Replacements in a minibinder against an ArsR-type protein

The target is an HTH arsR-type domain-containing protein, possibly just one domain of it.

Target sequence: MRVKLHPHNSVYYQAKKDKKLAAQILLPLIEFEFAFLGCQKPAITQTSENLEQLKILFEICEAHGWVSQKITKLGHKNGYWFKLSNRGFREIYQLAGPMADKRKDEWAKLLCERAEKFYEKDRKTKQKILKLLKEQQKLTTIEICLQLRKLPYTITRHLRNLEKEGKIKKEGKFWIISAGTPANSPS

Starting binder sequence: DLSLEQMEDLADNIFDEAKQLAGNVKEAIRIFKAMIEEESKKGVYSPRTIEFLNYFALGLEDLQ

Here is the predicted structure of the unmutated complex.
């Protein structure tokens, strides 16, 4: 909740026609609420008292083709939001990035690179995970995501399959190579 | 059937609702998983979408 746009014609009009200006206004708002708790899609949220400001921001994003979801009421909370498309966020980041916070910026880069194919077979990903763990002994899920440049829901799928195969195990936050005989584990 | 981007939007919407009911991220993940279970019982979404939501939840847990 950092910047409020007045409905002044010149600022509103300029941002609807100037992608770089729009991106410069939007990226700090996105960063403020940006989380690296997975593959969160960037969104703009406002309380109900600020719905007019949200509508202005939405119209700017809509003019550039950056929205993926119309303004929607938050479920059990006071407020409204809309979501950016993956392409929309990528364009905003390319025009106005990097983010100020380095950790948030690393996630922003990863979100810009995200794959469109969740179920595409990639035998190399499992092999790359095993290679990383053999070389580095132990890694967290986030470290594997960043090194392989893949989102958590994809990396977790491969990790859980390798775990079911008996090739790796999780100890605390860390994944490690299993030293034992392959287990006949249900899952 | 939903595209990957639509499944991401769905997951984020459900998790954002869970976060607004929770006092911390662990509780939000627990509520999120419960919400996915209820959506699965409704039968509105394909098995592919439910599988995606479950991996999305597992990914959140694995980041902890």
């Amino acid at each position: 909740m950092r910047v409020k746009l007045h409905p002044h014609n010149s600022v509103y009009y300029q941002a609807k026609k100037d992608k770089k200006l729009a991106a410069q206004i939007l990226l700090p708002l996105i960063e403020f609420e940006f989380a690296f708790l997975g593959c969160q899609k960037p969104a703009i949220t406002q309380t109900s008292e600020n719905l007019e400001q949200l509508k202005i921001l939405f119209e700017i994003c809509e003019a550039h083709g950056w929205v993926s979801q119309k303004i929607t009421k938050l479920g059990h909370k006071n407020g409204y939001w809309f979501k950016l498309s993956n392409r929309g966020f990528r364009e905003i980041y390319q025009l106005a990035g990097p983010m100020a916070d380095k950790r948030k910026d690393e996630w922003a880069k990863l979100l810009c690179e995200r794959a469109e194919k969740f179920y595409e077979k990639d035998r190399k990903t499992k092999q790359k995970i095993l290679k990383l763990l053999k070389e580095q002994q132990k890694l967290t899920t986030i470290e594997i995501c960043l090194q392989l440049r893949k989102l958590p829901y994809t990396i977790t799928r491969h990790l859980r399959n390798l775990e079911k195969e008996g090739k790796i195990k999780k100890e605390g936050k860390f994944w490690i190579i299993s030293a034992g005989t392959p287990a006949n584990s249900p899952s | 059937d939903l595209s990957l981007e639509q499944m991401e939007d769905l997951a984020d919407n459900i998790f954002d609702e869970a976060k607004q009911l929770a006092g911390n991220v662990k509780e939000a993940i627990r509520i999120f998983k419960a919400m996915i279970e209820e959506e699965s019982k409704k039968g509105v979404y394909s098995p592919r979408t439910i599988e995606f939501l479950n991996y999305f939840a597992l990914g959140l847990e694995d980041l902890q």

All structures and binding effects here are computed, and none is measured.

Evaluate E to A at position 5 with D to M at position 16: better binder, worse binder, or equivalent?

Result: A far worse binder is predicted. In the binder's first helix, E5 hydrogen-bonds to the backbone of target N86, and D16 rests against target W81. Alanine cannot make that side-chain bond, and methionine removes a charge. The variant has no reliable modelled placement, and either replacement could be responsible.

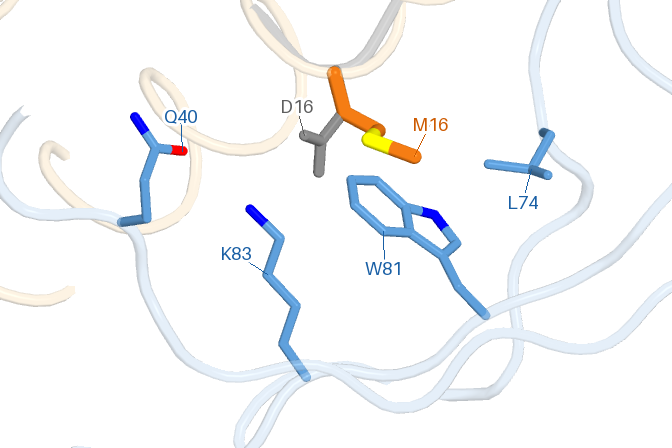
D to M at position 16, overlaid on the parent pose near target W81 and K83, with the old side chain gray, the new one orange and target residues blue. Throughout, dashed lines are the polar contacts of just the one model drawn; a bond that most other predictions lack is treated as absent in the text.

Could you tell me whether L to F at position 4 with Y to E at position 55 weakens binding?

Result: Yes, a weaker binder is predicted. Binder L4 touches target E116 and Y153, while Y55, in the third helix, lies against target F118 and R157. Phenylalanine may crowd the first site, and glutamate gives up an aromatic surface at the second, but the variant's position is too uncertain to tell.

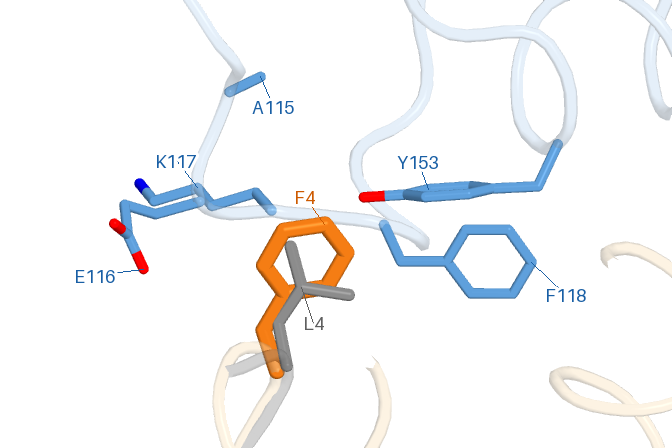
L to F at position 4, overlaid on the parent pose near target E116, F118 and Y153.

D to W at position 9 with D to F at position 16: good idea or bad idea for binding?

Result: Bad idea; predicted binding drops sharply. Binder D9 forms a salt bridge with target K41, which tryptophan cannot keep. Phenylalanine might seem a natural partner for target W81, but no dependable arrangement emerges to support that.

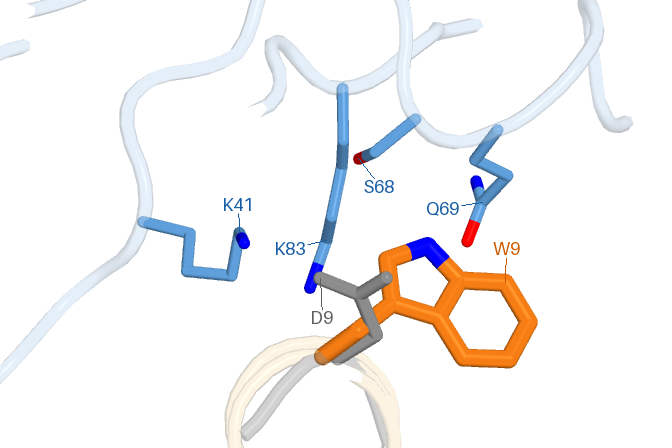
D to W at position 9, overlaid on the parent pose near target K41 and K83.

How should the variant with E to Y at position 17 and Q to M at position 20 rank against the parent sequence?

Result: Far below it in predicted binding. Binder E17 has no lasting contact with the target, and Q20 touches target L74. Methionine could suit a leucine neighbor, yet the variant finds no clear placement. Both replacements make the first helix more hydrophobic, and their effects cannot be separated.

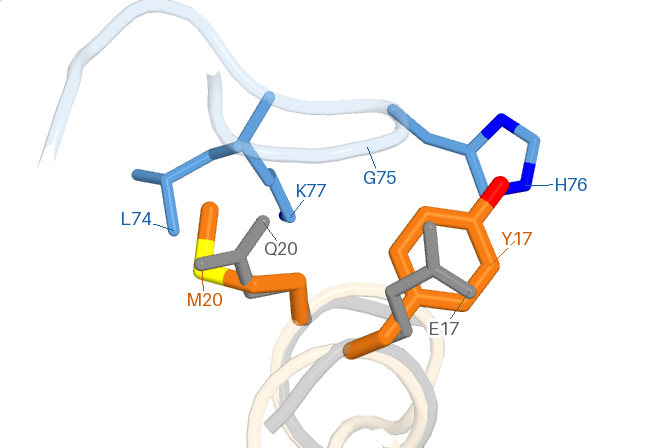
Q to M at position 20 and E to Y at position 17, overlaid on the parent pose near target L74, H76 and K77.

Evaluate D to E at position 16 with K to T at position 19: better, worse, or equivalent?

Result: Far worse, by prediction. Glutamate keeps the charge beside target W81 but lengthens the side chain. Binder K19 only grazes target Q40, though threonine, with its branch near the backbone, is less suited to a helix. Either change could matter, and the new contacts are unresolved.

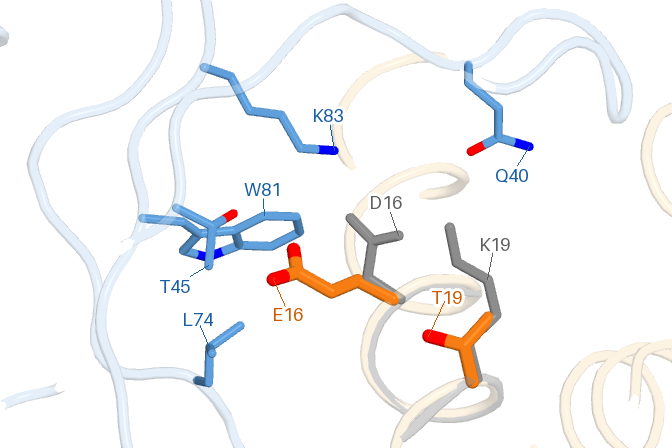
D to E at position 16 and K to T at position 19, overlaid on the parent pose near target Q40 and W81.

I wonder whether D to W at position 16 with F to L at position 52 makes a weaker binder.

Result: Yes, it is predicted to be much weaker. Binder F52 sits against target F118 and Y153, an aromatic patch that leucine would probably cover less fully. Tryptophan adds considerable bulk beside target W81. The modelled complex is too doubtful to show which matters more.

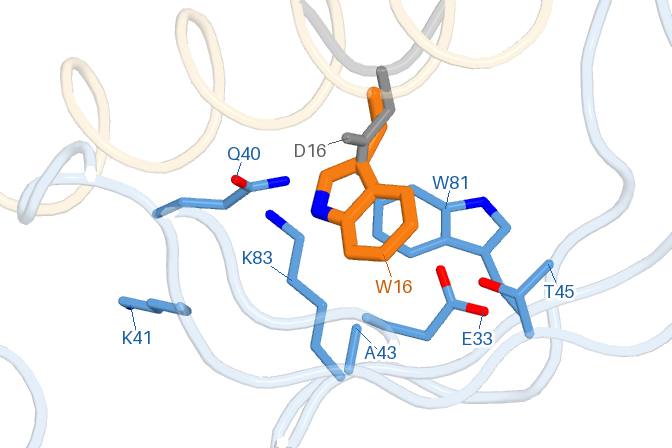
D to W at position 16, with target Q40, K41, W81 and K83.

L to I at position 21 with E to R at position 51: good or bad for binding?

Result: Bad; computed binding falls steeply. Binder L21 merely brushes target H76, whereas E51 lies against target Y119 and hydrogen-bonds to it. Arginine reverses the charge and may lose that bond, while isoleucine may disturb the first helix. Neither idea can be checked, since the variant has no settled position.

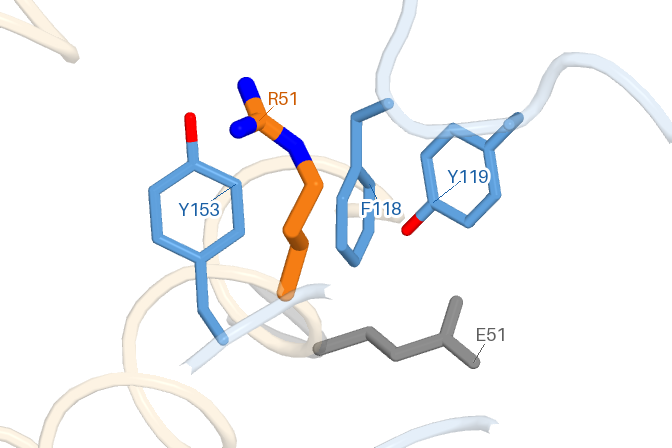
E to R at position 51, overlaid on the parent pose near target F118, Y119 and Y153.

Where does the variant with E to S at position 17 and G to Q at position 59 rank against the parent sequence?

Result: Far below it, according to the prediction. Binder G59, in the third helix, lightly touches target P152 and T156, so a long glutamine may not fit. Serine removes a charge that has no regular partner on the target. No trustworthy complex emerges to separate the two.

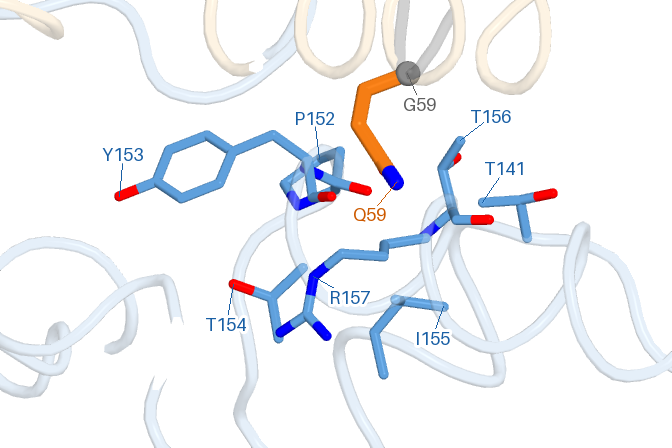
G to Q at position 59, overlaid on the parent pose near target P152, Y153 and T156.

Evaluate E to L at position 17 alone: better binder, worse binder, or equivalent?

Result: The prediction is a far worse binder, with no clear placement. Contacts do not explain this, as E17 makes no persistent one with the target. Tyrosine, serine and leucine here all remove a negative charge, which may matter near a target surface rich in lysine and arginine.

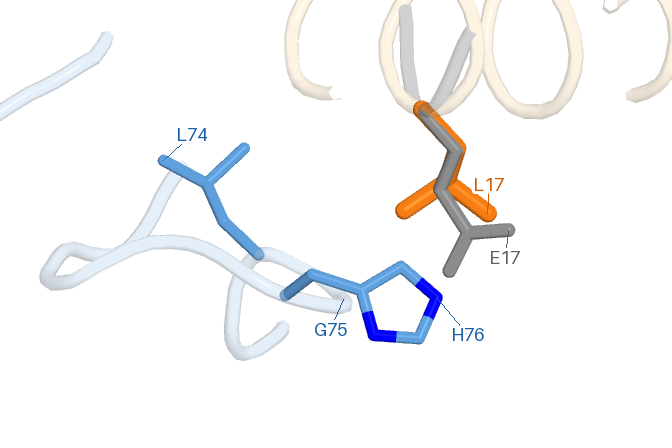
E to L at position 17, overlaid on the parent pose near target L74, G75 and H76.

Might D to Q at position 9 make this a weaker binder?

Result: Yes, much weaker in the prediction. Glutamine is polar but neutral, so it cannot preserve the salt bridge from binder D9 to target K41, and the variant's placement becomes uncertain. Together with the tryptophan variant, this suggests that the site needs the charge.

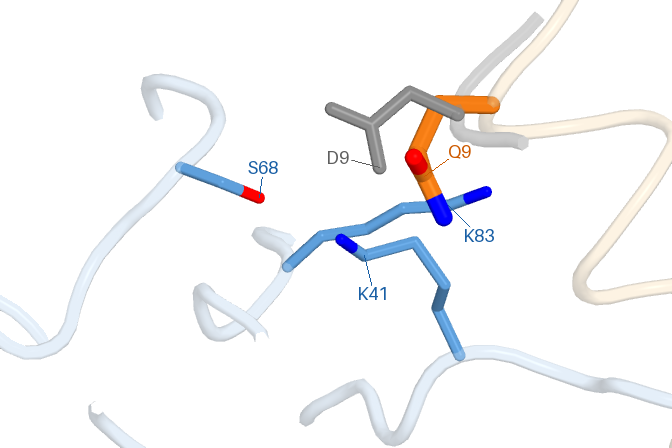
D to Q at position 9, overlaid on the parent pose near target K41, S68 and K83.

F to L at position 15: good idea or bad idea?

Result: Bad idea; expected binding drops a long way. Binder F15 lies against target Q40. Leucine is also hydrophobic but lacks the broad, flat ring, which may be needed against the target or within the binder's own fold. Its contacts cannot be reliably modelled.

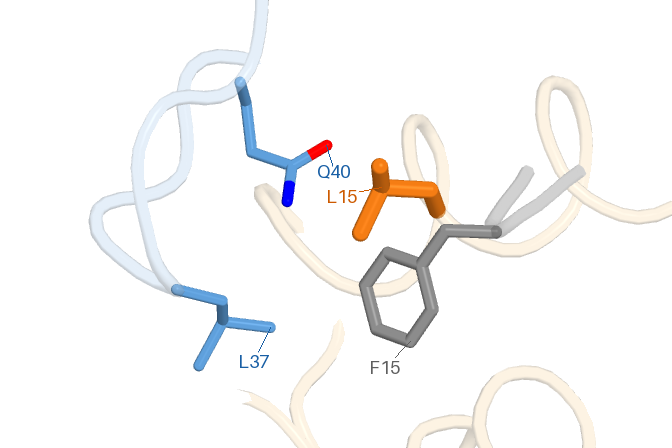
F to L at position 15, overlaid on the parent pose near target L37 and Q40.

How does the variant with Q to W at position 20 and R to V at position 48 rank against the parent sequence?

Result: Far below it in computed binding. Binder Q20 meets target L74, and R48 lies along target Y119. Tryptophan may be too bulky for the first site, or valine too short for the second. Without a convincing placement, both remain guesses.

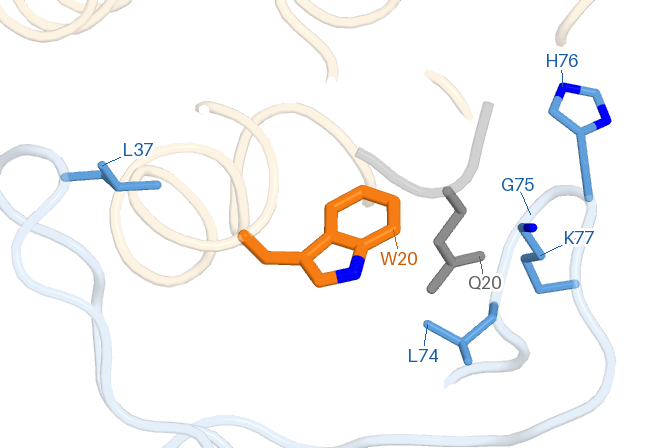
Q to W at position 20, overlaid on the parent pose near target L74, H76 and K77.

Evaluate G to T at position 59: better, worse, or equivalent?

Result: Far worse is the prediction, with no dependable fit to the target. Glycine leaves the third helix free to approach target P152 and T156. Branched threonine, like the longer glutamine, may take up more room than this gap allows.

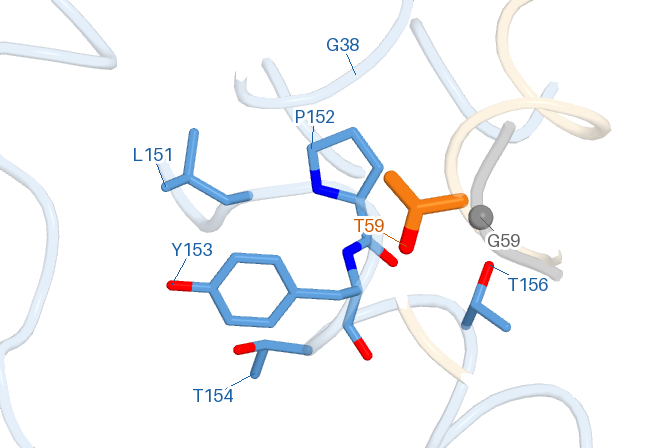
G to T at position 59, overlaid on the parent pose near target P152, Y153 and T156.

Would you say that E to D at position 5 with N to T at position 13 weakens binding?

Result: Not weaker, just about equivalent in the prediction. Binder D5 still hydrogen-bonds to target N86, though the shorter acid no longer nestles against it. T13 loses the hydrogen bond from N13 to target K83, while binder D12 gains close contact with that lysine, perhaps compensating. The parent sequence stays unchanged.

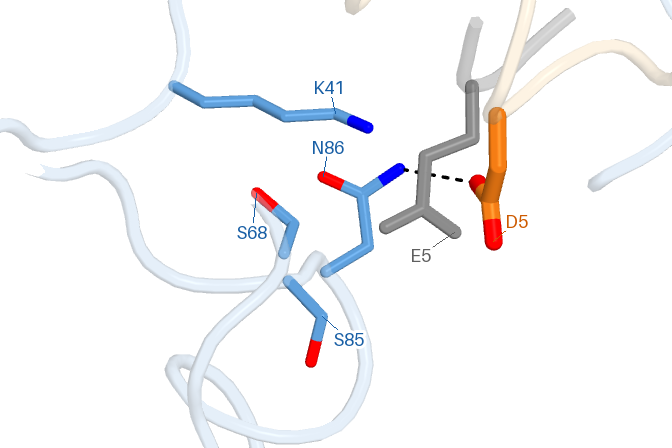
E to D at position 5, with target K41, S85 and N86.

N to D at position 24: good or bad for binding?

Result: Good; predicted affinity rises greatly. Position 24 lies in a binder loop, and neither residue keeps a contact with the target, so contacts do not explain the gain. The added negative charge may favor the basic target surface from a distance, or may steady the loop. D24 joins the parent sequence.

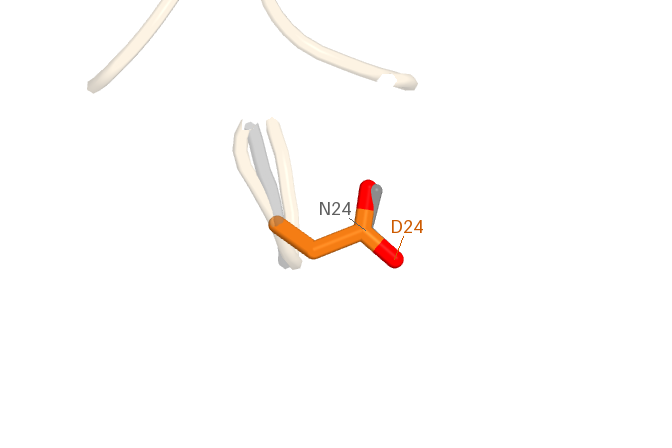
N to D at position 24, with the old binder overlaid on the new pose and no target residue near enough to draw.

How should the variant with R to E at position 48 and G to S at position 59 rank against the parent sequence?

Result: Above it in predicted binding. Binder E48 keeps the contact with target Y119 while reversing the charge. Where glycine only skims target P152 and T156, S59 fits against both and also reaches target Y153. Serine may be small enough to fill a gap that threonine and glutamine would crowd. Neither replacement is tested alone, so the gain belongs to the pair, and both join the parent sequence.

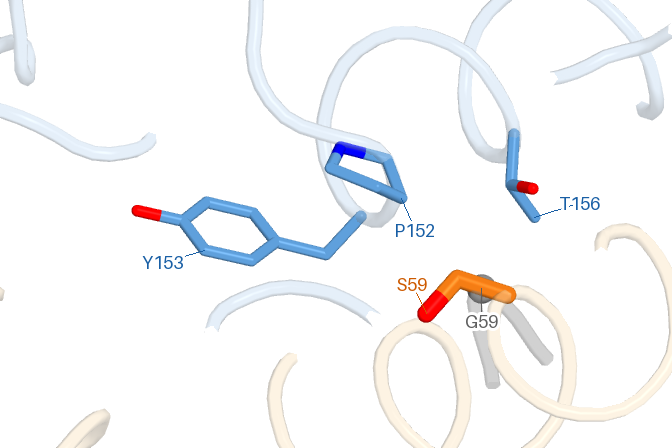
G to S at position 59, with target P152, Y153 and T156.

Evaluate K to E at position 19: better binder, worse binder, or equivalent?

Result: A far worse binder is predicted, and its placement is unresolved. In this parent sequence, K19 has no consistent target contact, so the interface offers no explanation. Lysine may support the binder's own structure, which would also fit the threonine variant. Extra negative charge is evidently not favored everywhere, and K19 stays.

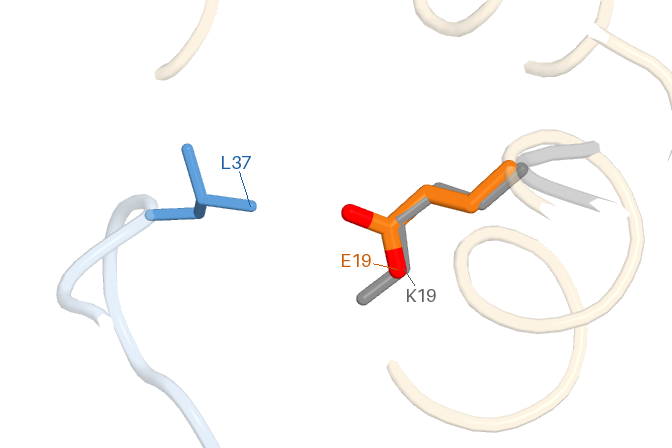
K to E at position 19, overlaid on the parent pose near target L37.

The best design overall carries N to D at position 24, R to E at position 48 and G to S at position 59. It is predicted to bind far better than the starting binder, and its interface is modelled with confidence.

Final binder sequence: DLSLEQMEDLADNIFDEAKQLAGDVKEAIRIFKAMIEEESKKGVYSPETIEFLNYFALSLEDLQ

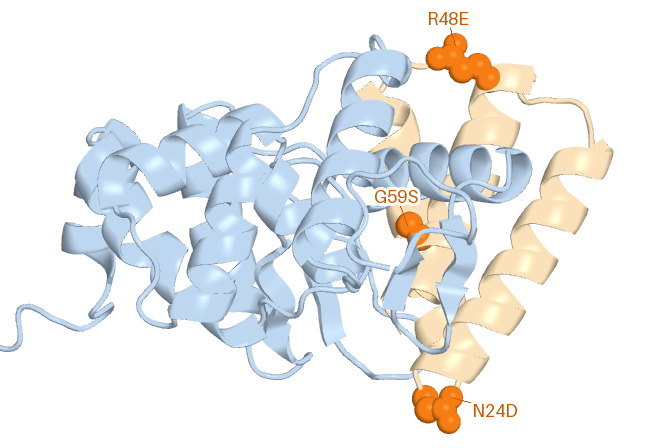
The whole final complex, with the target pale blue, the binder pale orange and side chains that differ from the start as orange spheres.

What does this target want from a binder? The predictions favor acids facing its basic residues: binder E5 and D9 at target K41, E8 at target R114, D12 at target K83, and D62 at target R160 and K170. Binder E5 and E8 also hydrogen-bond to target N86, as E51 does to target Y119.

They also favor nonpolar and aromatic cover. Binder L4 and F52 meet target F118 and Y153, Y55 meets target F118 and R157, F15 meets target L37, and L63 meets target I142 and P152. Several of these positions, polar and nonpolar alike, are never varied alone, so their roles rest mainly on modelled contacts.

Position 59 appears to need a very small side chain, with serine favored alongside E48, and the loop favors aspartate at position 24. The predictions argue against neutralizing D9, shrinking F15, putting leucine at position 17 or glutamate at position 19, and crowding position 59. Every variant that replaces D16 also fares badly, though each carries a second replacement.